The target is the bacterial molybdopterin synthase sulfur carrier subunit: MIRILYFAKLVDLLGCSSEDVDPPPAVADVAGLLAWLRERGPRWARILQSDAVKVTVNKSFADPGTQVRDGDEVAIVSVGI

The starting binder is an antibody Fv: VH: QVQLQESGAELVRPGASVKLSCKASGYNFDLAEINWVKQRPGQGLEWIGNINTANGKTNYNQKFKDKATLTVDKSSNTAYIQLSSPTSEDSAVYYCTRGDFGFDYWGQGTTLTVSA VL: DIQLTQSPALMSASPGEKVTMTCSASSSVFYIYWYQQKPRSSPKPWIYLAFFRLSGVPARFSGSGSGTSYSLTISSMEAEDAATYYCQQGDSSPPTFGGGTKLELK

The site combines strand residues such as Leu5, Phe7, Glu73 and Val77, helical Asp12, and loop residues such as Lys59 and Phe61. H: and L: mark the binder's heavy and light chains, each numbered sequentially; unprefixed residues are the target's. All structures and effects come from computed predictions, not measurements. Each round alters the template, the best design so far.

Round 1. True or false: together, H:L31I, H:T53P and L:F52I barely alter predicted binding.

Result: False; it deteriorates sharply. In CDR-L2, L:Phe52 touches Lys54, Phe61, Val77 and Val79, whereas isoleucine keeps only Val77. Framework L:Tyr48 also loses contacts, including its hydrogen bond to the Ser78 backbone. H:Ile31 adds Val11, and H:Pro53 has no lasting contact.

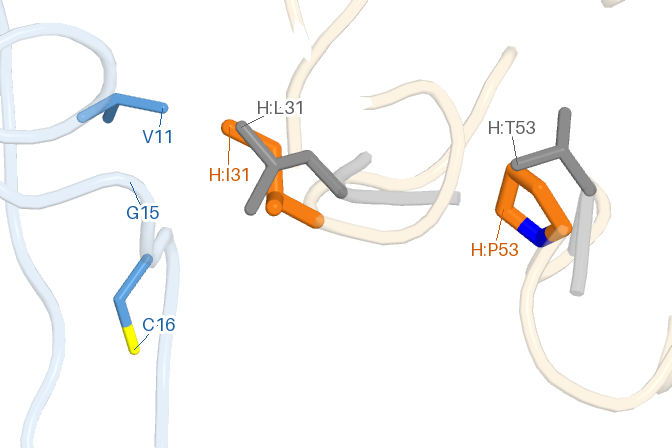
H:L31I and H:T53P with Val11, Gly15 and Cys16, showing old side chains in gray, new in orange and target residues in blue. The close-ups each come from a single predicted structure, whose polar contacts are dashed; the text follows the consensus of the predictions, so the two can differ.

Round 2. Would H:R98H, H:F101W and L:F51G help or hurt the predicted interaction?

Result: Hurt, badly, leaving no reliable pose. Histidine is a poor substitute for the CDR-H3 arginine's salt bridge to Asp12. Tryptophan adds bulk beside Leu5 and Phe7, and glycine removes a ring from Phe61. Any could be responsible.

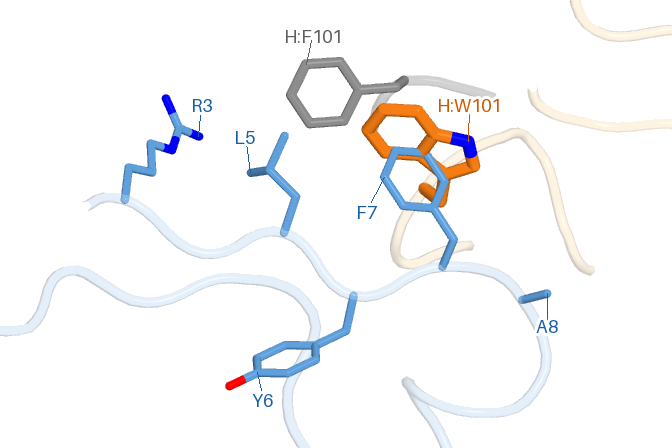
H:F101W overlaid on the template's pose, with Leu5 and Phe7.

Round 3. I need predicted binding at least as good as the template's. Do H:F101H and L:P95T clear that bar?

Result: Yes, and they surpass it, forming the new template. The smaller, more polar H:His101 keeps Leu5 but leaves Phe7, while CDR-L3 position 95 makes no stable contact either way. The contacts do not explain the gain.

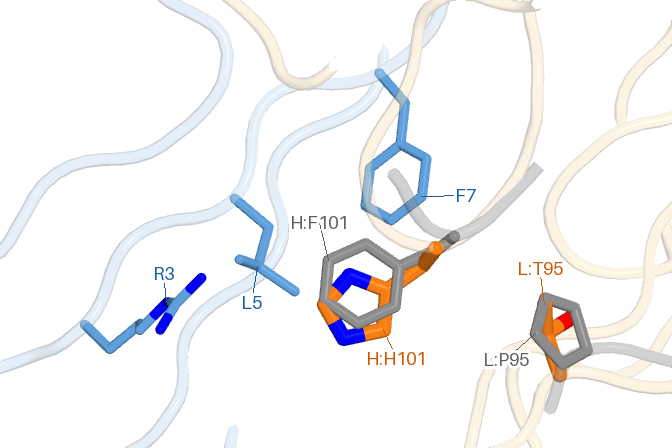
H:F101H and L:P95T with Arg3, Leu5 and Phe7.

Round 4. Should the combination of H:A32L, L:I32L and L:F52I be avoided?

Result: Yes, predicted binding drops steeply. H:Leu32 reaches Val11 and L:Ile52 adds Val79, but L:Tyr31, L:Tyr33 and L:Tyr48 lose packing against Glu73, Phe7 and Ala8, respectively. L:Leu32, itself off the interface, may disturb its flanking tyrosines.

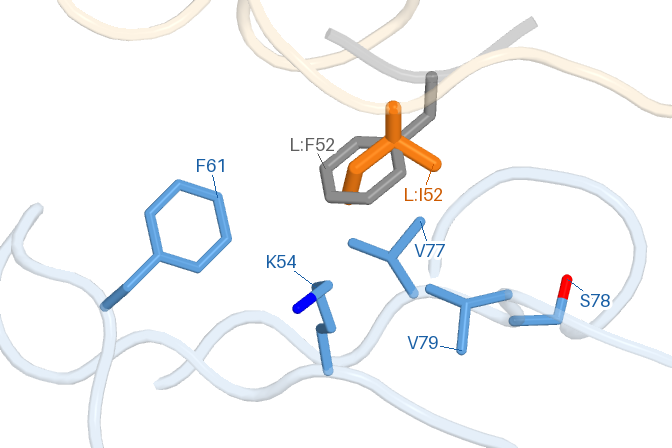
L:F52I with Lys54, Phe61, Val77 and Val79.

Round 5. With H:L31I, H:H101Y and L:F52I, does the binder hold on more tightly?

Result: Seemingly not; its predicted grip loosens greatly. H:Tyr101 reaches Phe7 and hydrogen-bonds to Arg3, and H:Ile31 keeps leucine's contacts. However, L:Ile52 and L:Phe30 leave Phe61, and L:Tyr48 loses Val77 and Ser78. These losses may outweigh the gains.

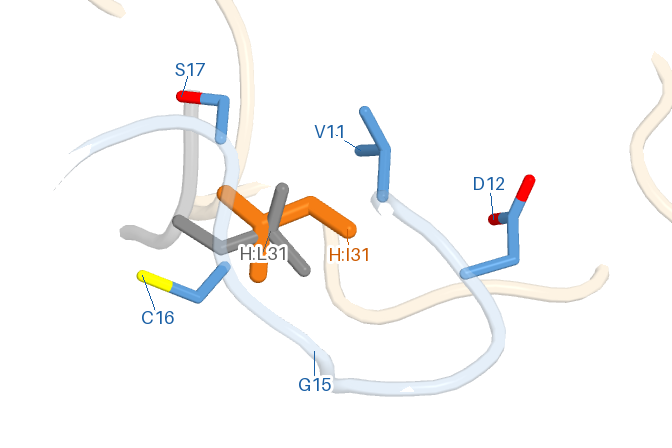
H:L31I with Val11, Gly15 and Ser17.

Round 6. In the model, do L:F30I and L:Y31F tighten or loosen the complex?

Result: They loosen it severely, and the pose becomes uncertain. These CDR-L1 changes remove the ring lying against Thr56, Lys59 and Phe61, and the hydroxyl that hydrogen-bonds to Glu73. Staying hydrophobic is apparently not enough.

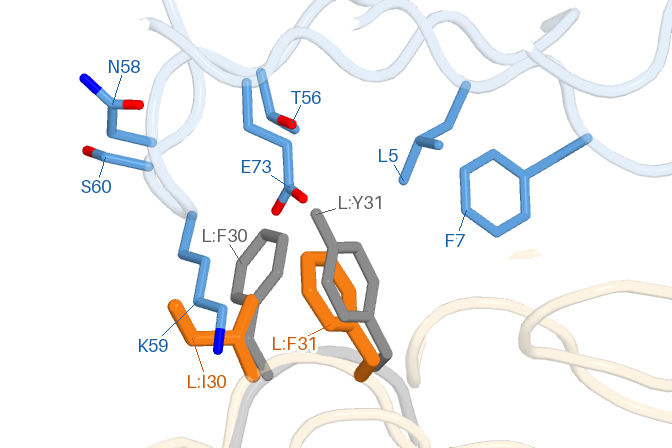
L:F30I and L:Y31F overlaid on the template's pose, with Thr56, Lys59 and Glu73.

Round 7. True or false: L:F30E with L:F51M has little effect on predicted binding.

Result: False; it deteriorates greatly, with no dependable pose. Both original rings touch Phe61. Glutamate might pair with Lys59, but neither it nor methionine offers a flat aromatic face.

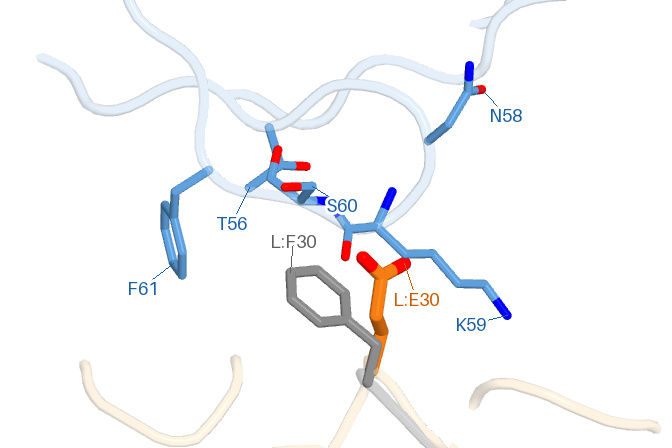
L:F30E overlaid on the template's pose, with Thr56, Lys59 and Phe61.

Round 8. Would H:Y105E, L:F30M and L:D91W help or hurt?

Result: Hurt, heavily; the model cannot place the binder confidently. Lys59 loses both its salt-bridge partner, L:Asp91, and the ring of L:Phe30. Glutamate also puts negative charge where H:Tyr105 grazes Asp12, which may cause repulsion.

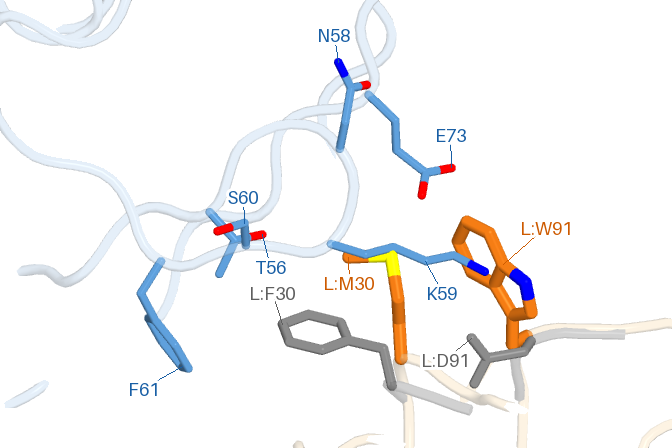
L:F30M and L:D91W overlaid on the template's pose, with Lys59 and Phe61.

Round 9. Does a variant with H:E33L, L:F51I and L:G90L at least match the template?

Result: Yes, it is predicted to surpass it, and takes its place. L:Ile51 still touches Phe61, so a ring seems unnecessary here. H:Asp100 now packs against Ser17, while H:Leu31 loses its backbone hydrogen bond to that serine. Neither new leucine has a lasting target contact, so any contribution is probably indirect.

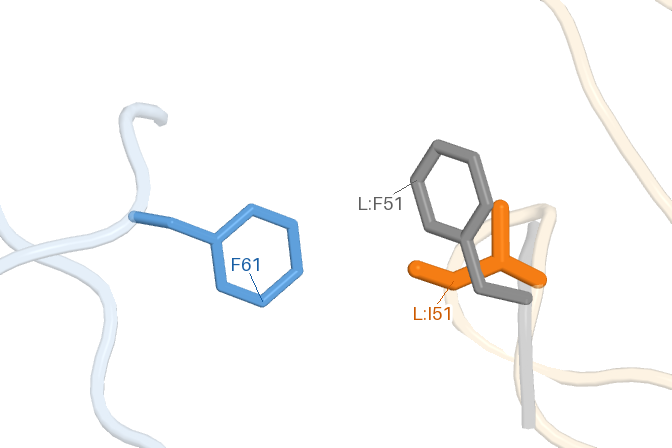
L:F51I with Phe61.

Round 10. Should L:F52I paired with L:L54A be avoided?

Result: Yes, predicted binding drops. L:Ile52 trades Phe61 for Val79, and shortening L:Leu54 removes a glancing contact with Ala8. H:His101 gains hydrogen bonds to Ser17, but H:Asp100 loses Ser17 and Ser18, and L:Tyr31 packs less against Glu73.

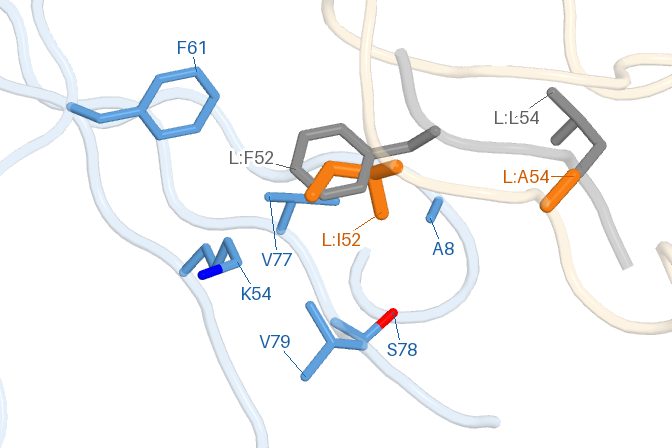
L:F52I and L:L54A with Ala8, Phe61 and Val79.

Round 11. Do L:I32L, L:L54A and L:S92G give a tighter hold?

Result: Seemingly not; the modelled grip loosens. None of the new residues steadily touches the target, yet H:Asp100 and L:Tyr31 suffer the same losses as in round 10. The shared L:L54A is a suspect, perhaps because leucine supports CDR-L2.

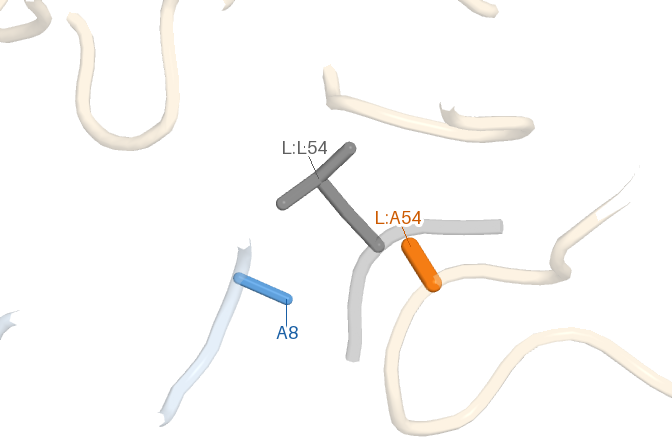
L:L54A with Ala8.

Round 12. In the model, do H:G102S, L:A50G and L:F52I tighten or loosen the complex?

Result: They tighten it, and become part of the template. H:Ser102 touches Phe7, which glycine did not, and H:His101 gains Ser17 and a hydrogen bond to the Tyr6 backbone. H:Asp100 and L:Tyr48 give up some contacts. L:Ile52 retains Lys54, Phe61 and Val77. L:Gly50, off the interface, may help the loop accommodate it.

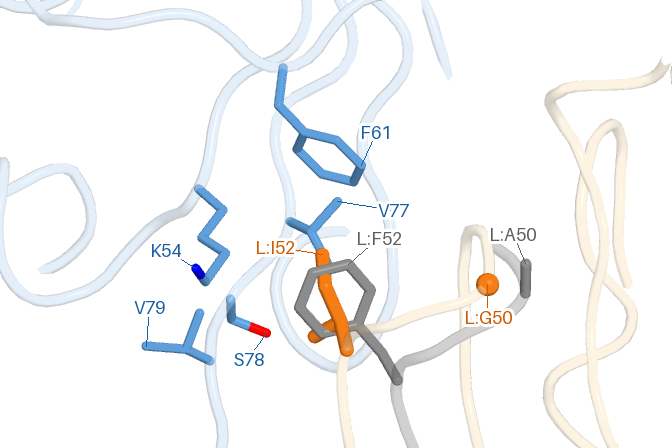
L:F52I and L:A50G with Lys54, Phe61 and Val77.

Round 13. True or false: H:S102G, L:F30H and L:I52F leave predicted binding much the same.

Result: False; it falls sharply. Glycine gives up Phe7, L:His30 loses phenylalanine's contacts with Ser60 and Phe61, and L:Leu49 also leaves Phe61. L:Phe52 adds Val79 and L:Tyr48 regains Val77 and Ser78, but this apparently cannot compensate.

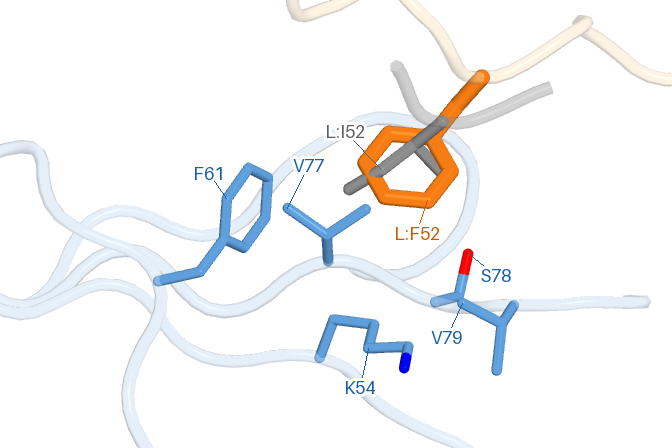
L:I52F with Phe61, Val77 and Val79.

Round 14. Would H:R98G, L:F30Y and L:Y31N help or hurt the predicted interaction?

Result: Hurt, severely, and no convincing pose remains. Glycine cannot pair with Asp12, and asparagine lacks the ring that L:Tyr31 lays against Leu5, Phe7 and Lys59. These losses obscure the effect of the added hydroxyl at L:30.

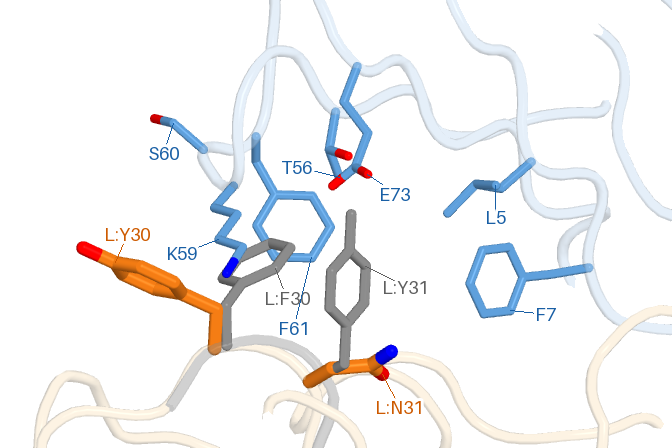
L:F30Y and L:Y31N overlaid on the template's pose, with Phe7, Lys59 and Glu73.

Round 15. Is a variant with H:L31I and H:S102T at least as good as the template?

Result: No, it is predicted to fall short. In CDR-H1, H:Ile31 keeps Gly15 but loses leucine's contacts with Val11 and Cys16. H:Thr102 still touches Phe7, while H:Asp100 loses its hydrogen bond to Ser17. Both replacements branch close to the backbone, which may fit less well.

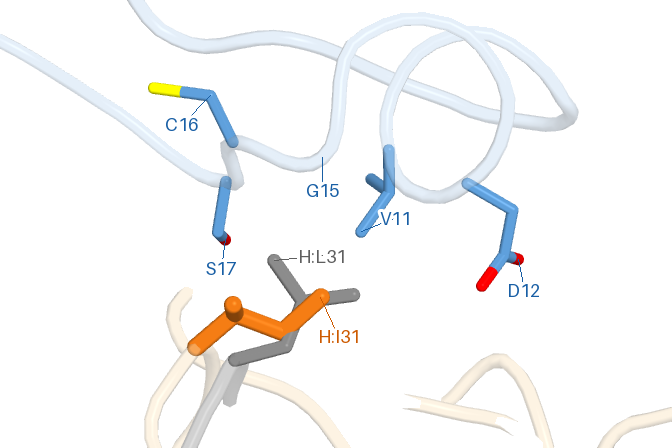
H:L31I with Val11, Gly15 and Cys16.

Round 16. Should H:S102T, H:D104S and L:Y48W together be avoided?

Result: Yes, predicted binding drops substantially. H:Ser104 removes a like charge near Asp12, and H:Thr102 keeps Phe7. However, L:Trp48 loses tyrosine's contact with Phe7, L:Tyr31 loses packing against Leu5 and Glu73, and H:His101 leaves Ser17. The larger ring may displace the binder.

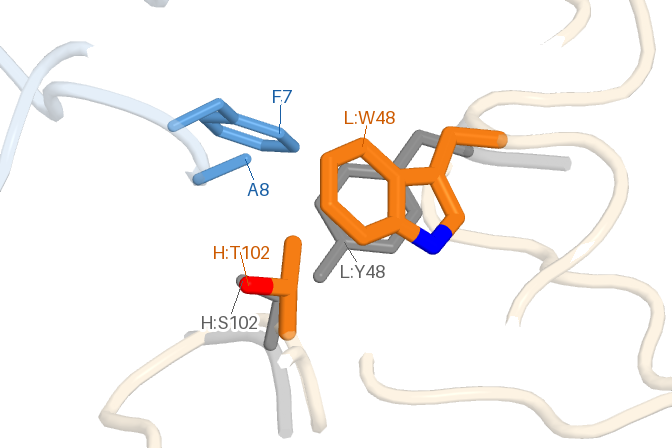
L:Y48W and H:S102T with Phe7 and Ala8.

Round 17. Do H:R98L, H:S102N and L:I52T strengthen the hold?

Result: Seemingly not; the modelled grip loosens drastically and the pose is unresolved. Leucine cannot form the Asp12 salt bridge, asparagine adds polar bulk beside Phe7, and threonine offers Phe61 and Val77 less nonpolar surface.

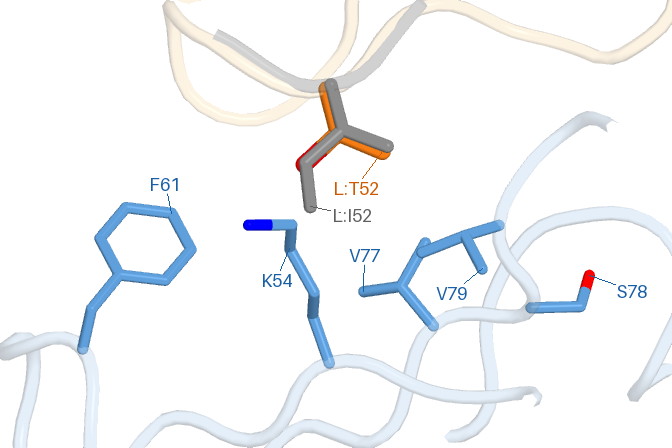
L:I52T overlaid on the template's pose, with Lys54, Phe61 and Val77.

The best design combines rounds 3, 9 and 12, and is predicted to bind far better than the start, with a confident interface: VH: QVQLQESGAELVRPGASVKLSCKASGYNFDLALINWVKQRPGQGLEWIGNINTANGKTNYNQKFKDKATLTVDKSSNTAYIQLSSPTSEDSAVYYCTRGDHSFDYWGQGTTLTVSA VL: DIQLTQSPALMSASPGEKVTMTCSASSSVFYIYWYQQKPRSSPKPWIYLGIIRLSGVPARFSGSGSGTSYSLTISSMEAEDAATYYCQQLDSSPTTFGGGTKLELK

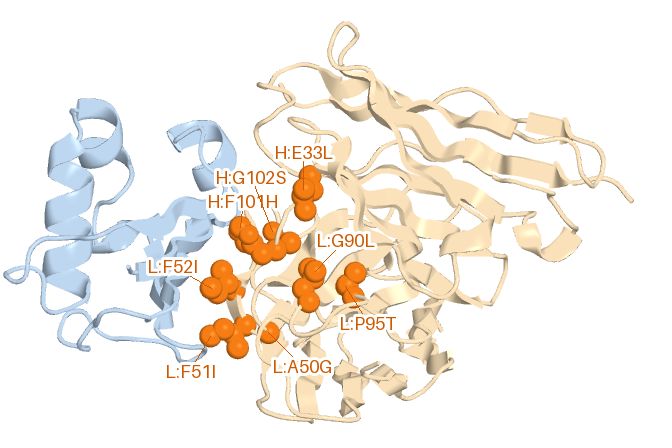
The final complex, with the target pale blue, the binder pale orange and side chains that differ from the start as orange spheres.

Because changes always came in groups, preferences at single positions remain inferences. The predictions favor covering the hydrophobic surface of Leu5, Phe7 and Phe61 with L:Phe30, L:Tyr31, L:Tyr33, L:Tyr48 and L:Leu49. They also favor complementary polar partners: H:Arg98 for Asp12, L:Asp91 for Lys59 and the L:Tyr31 hydroxyl for Glu73.

Around these, the favored side chains are leucine at H:31, histidine at H:101 and a small serine at H:102. Branched nonpolar isoleucines can serve at L:51 and L:52, although L:F52I features in an improvement only alongside H:G102S and L:A50G.

Above all, the predictions argue against replacing L:Phe30 or H:Arg98, since every variant that does so fares far worse. They also discourage combinations that shorten L:Leu54, enlarge L:Tyr48 or H:Ser102, or gain a local contact at the expense of the light chain's aromatic packing.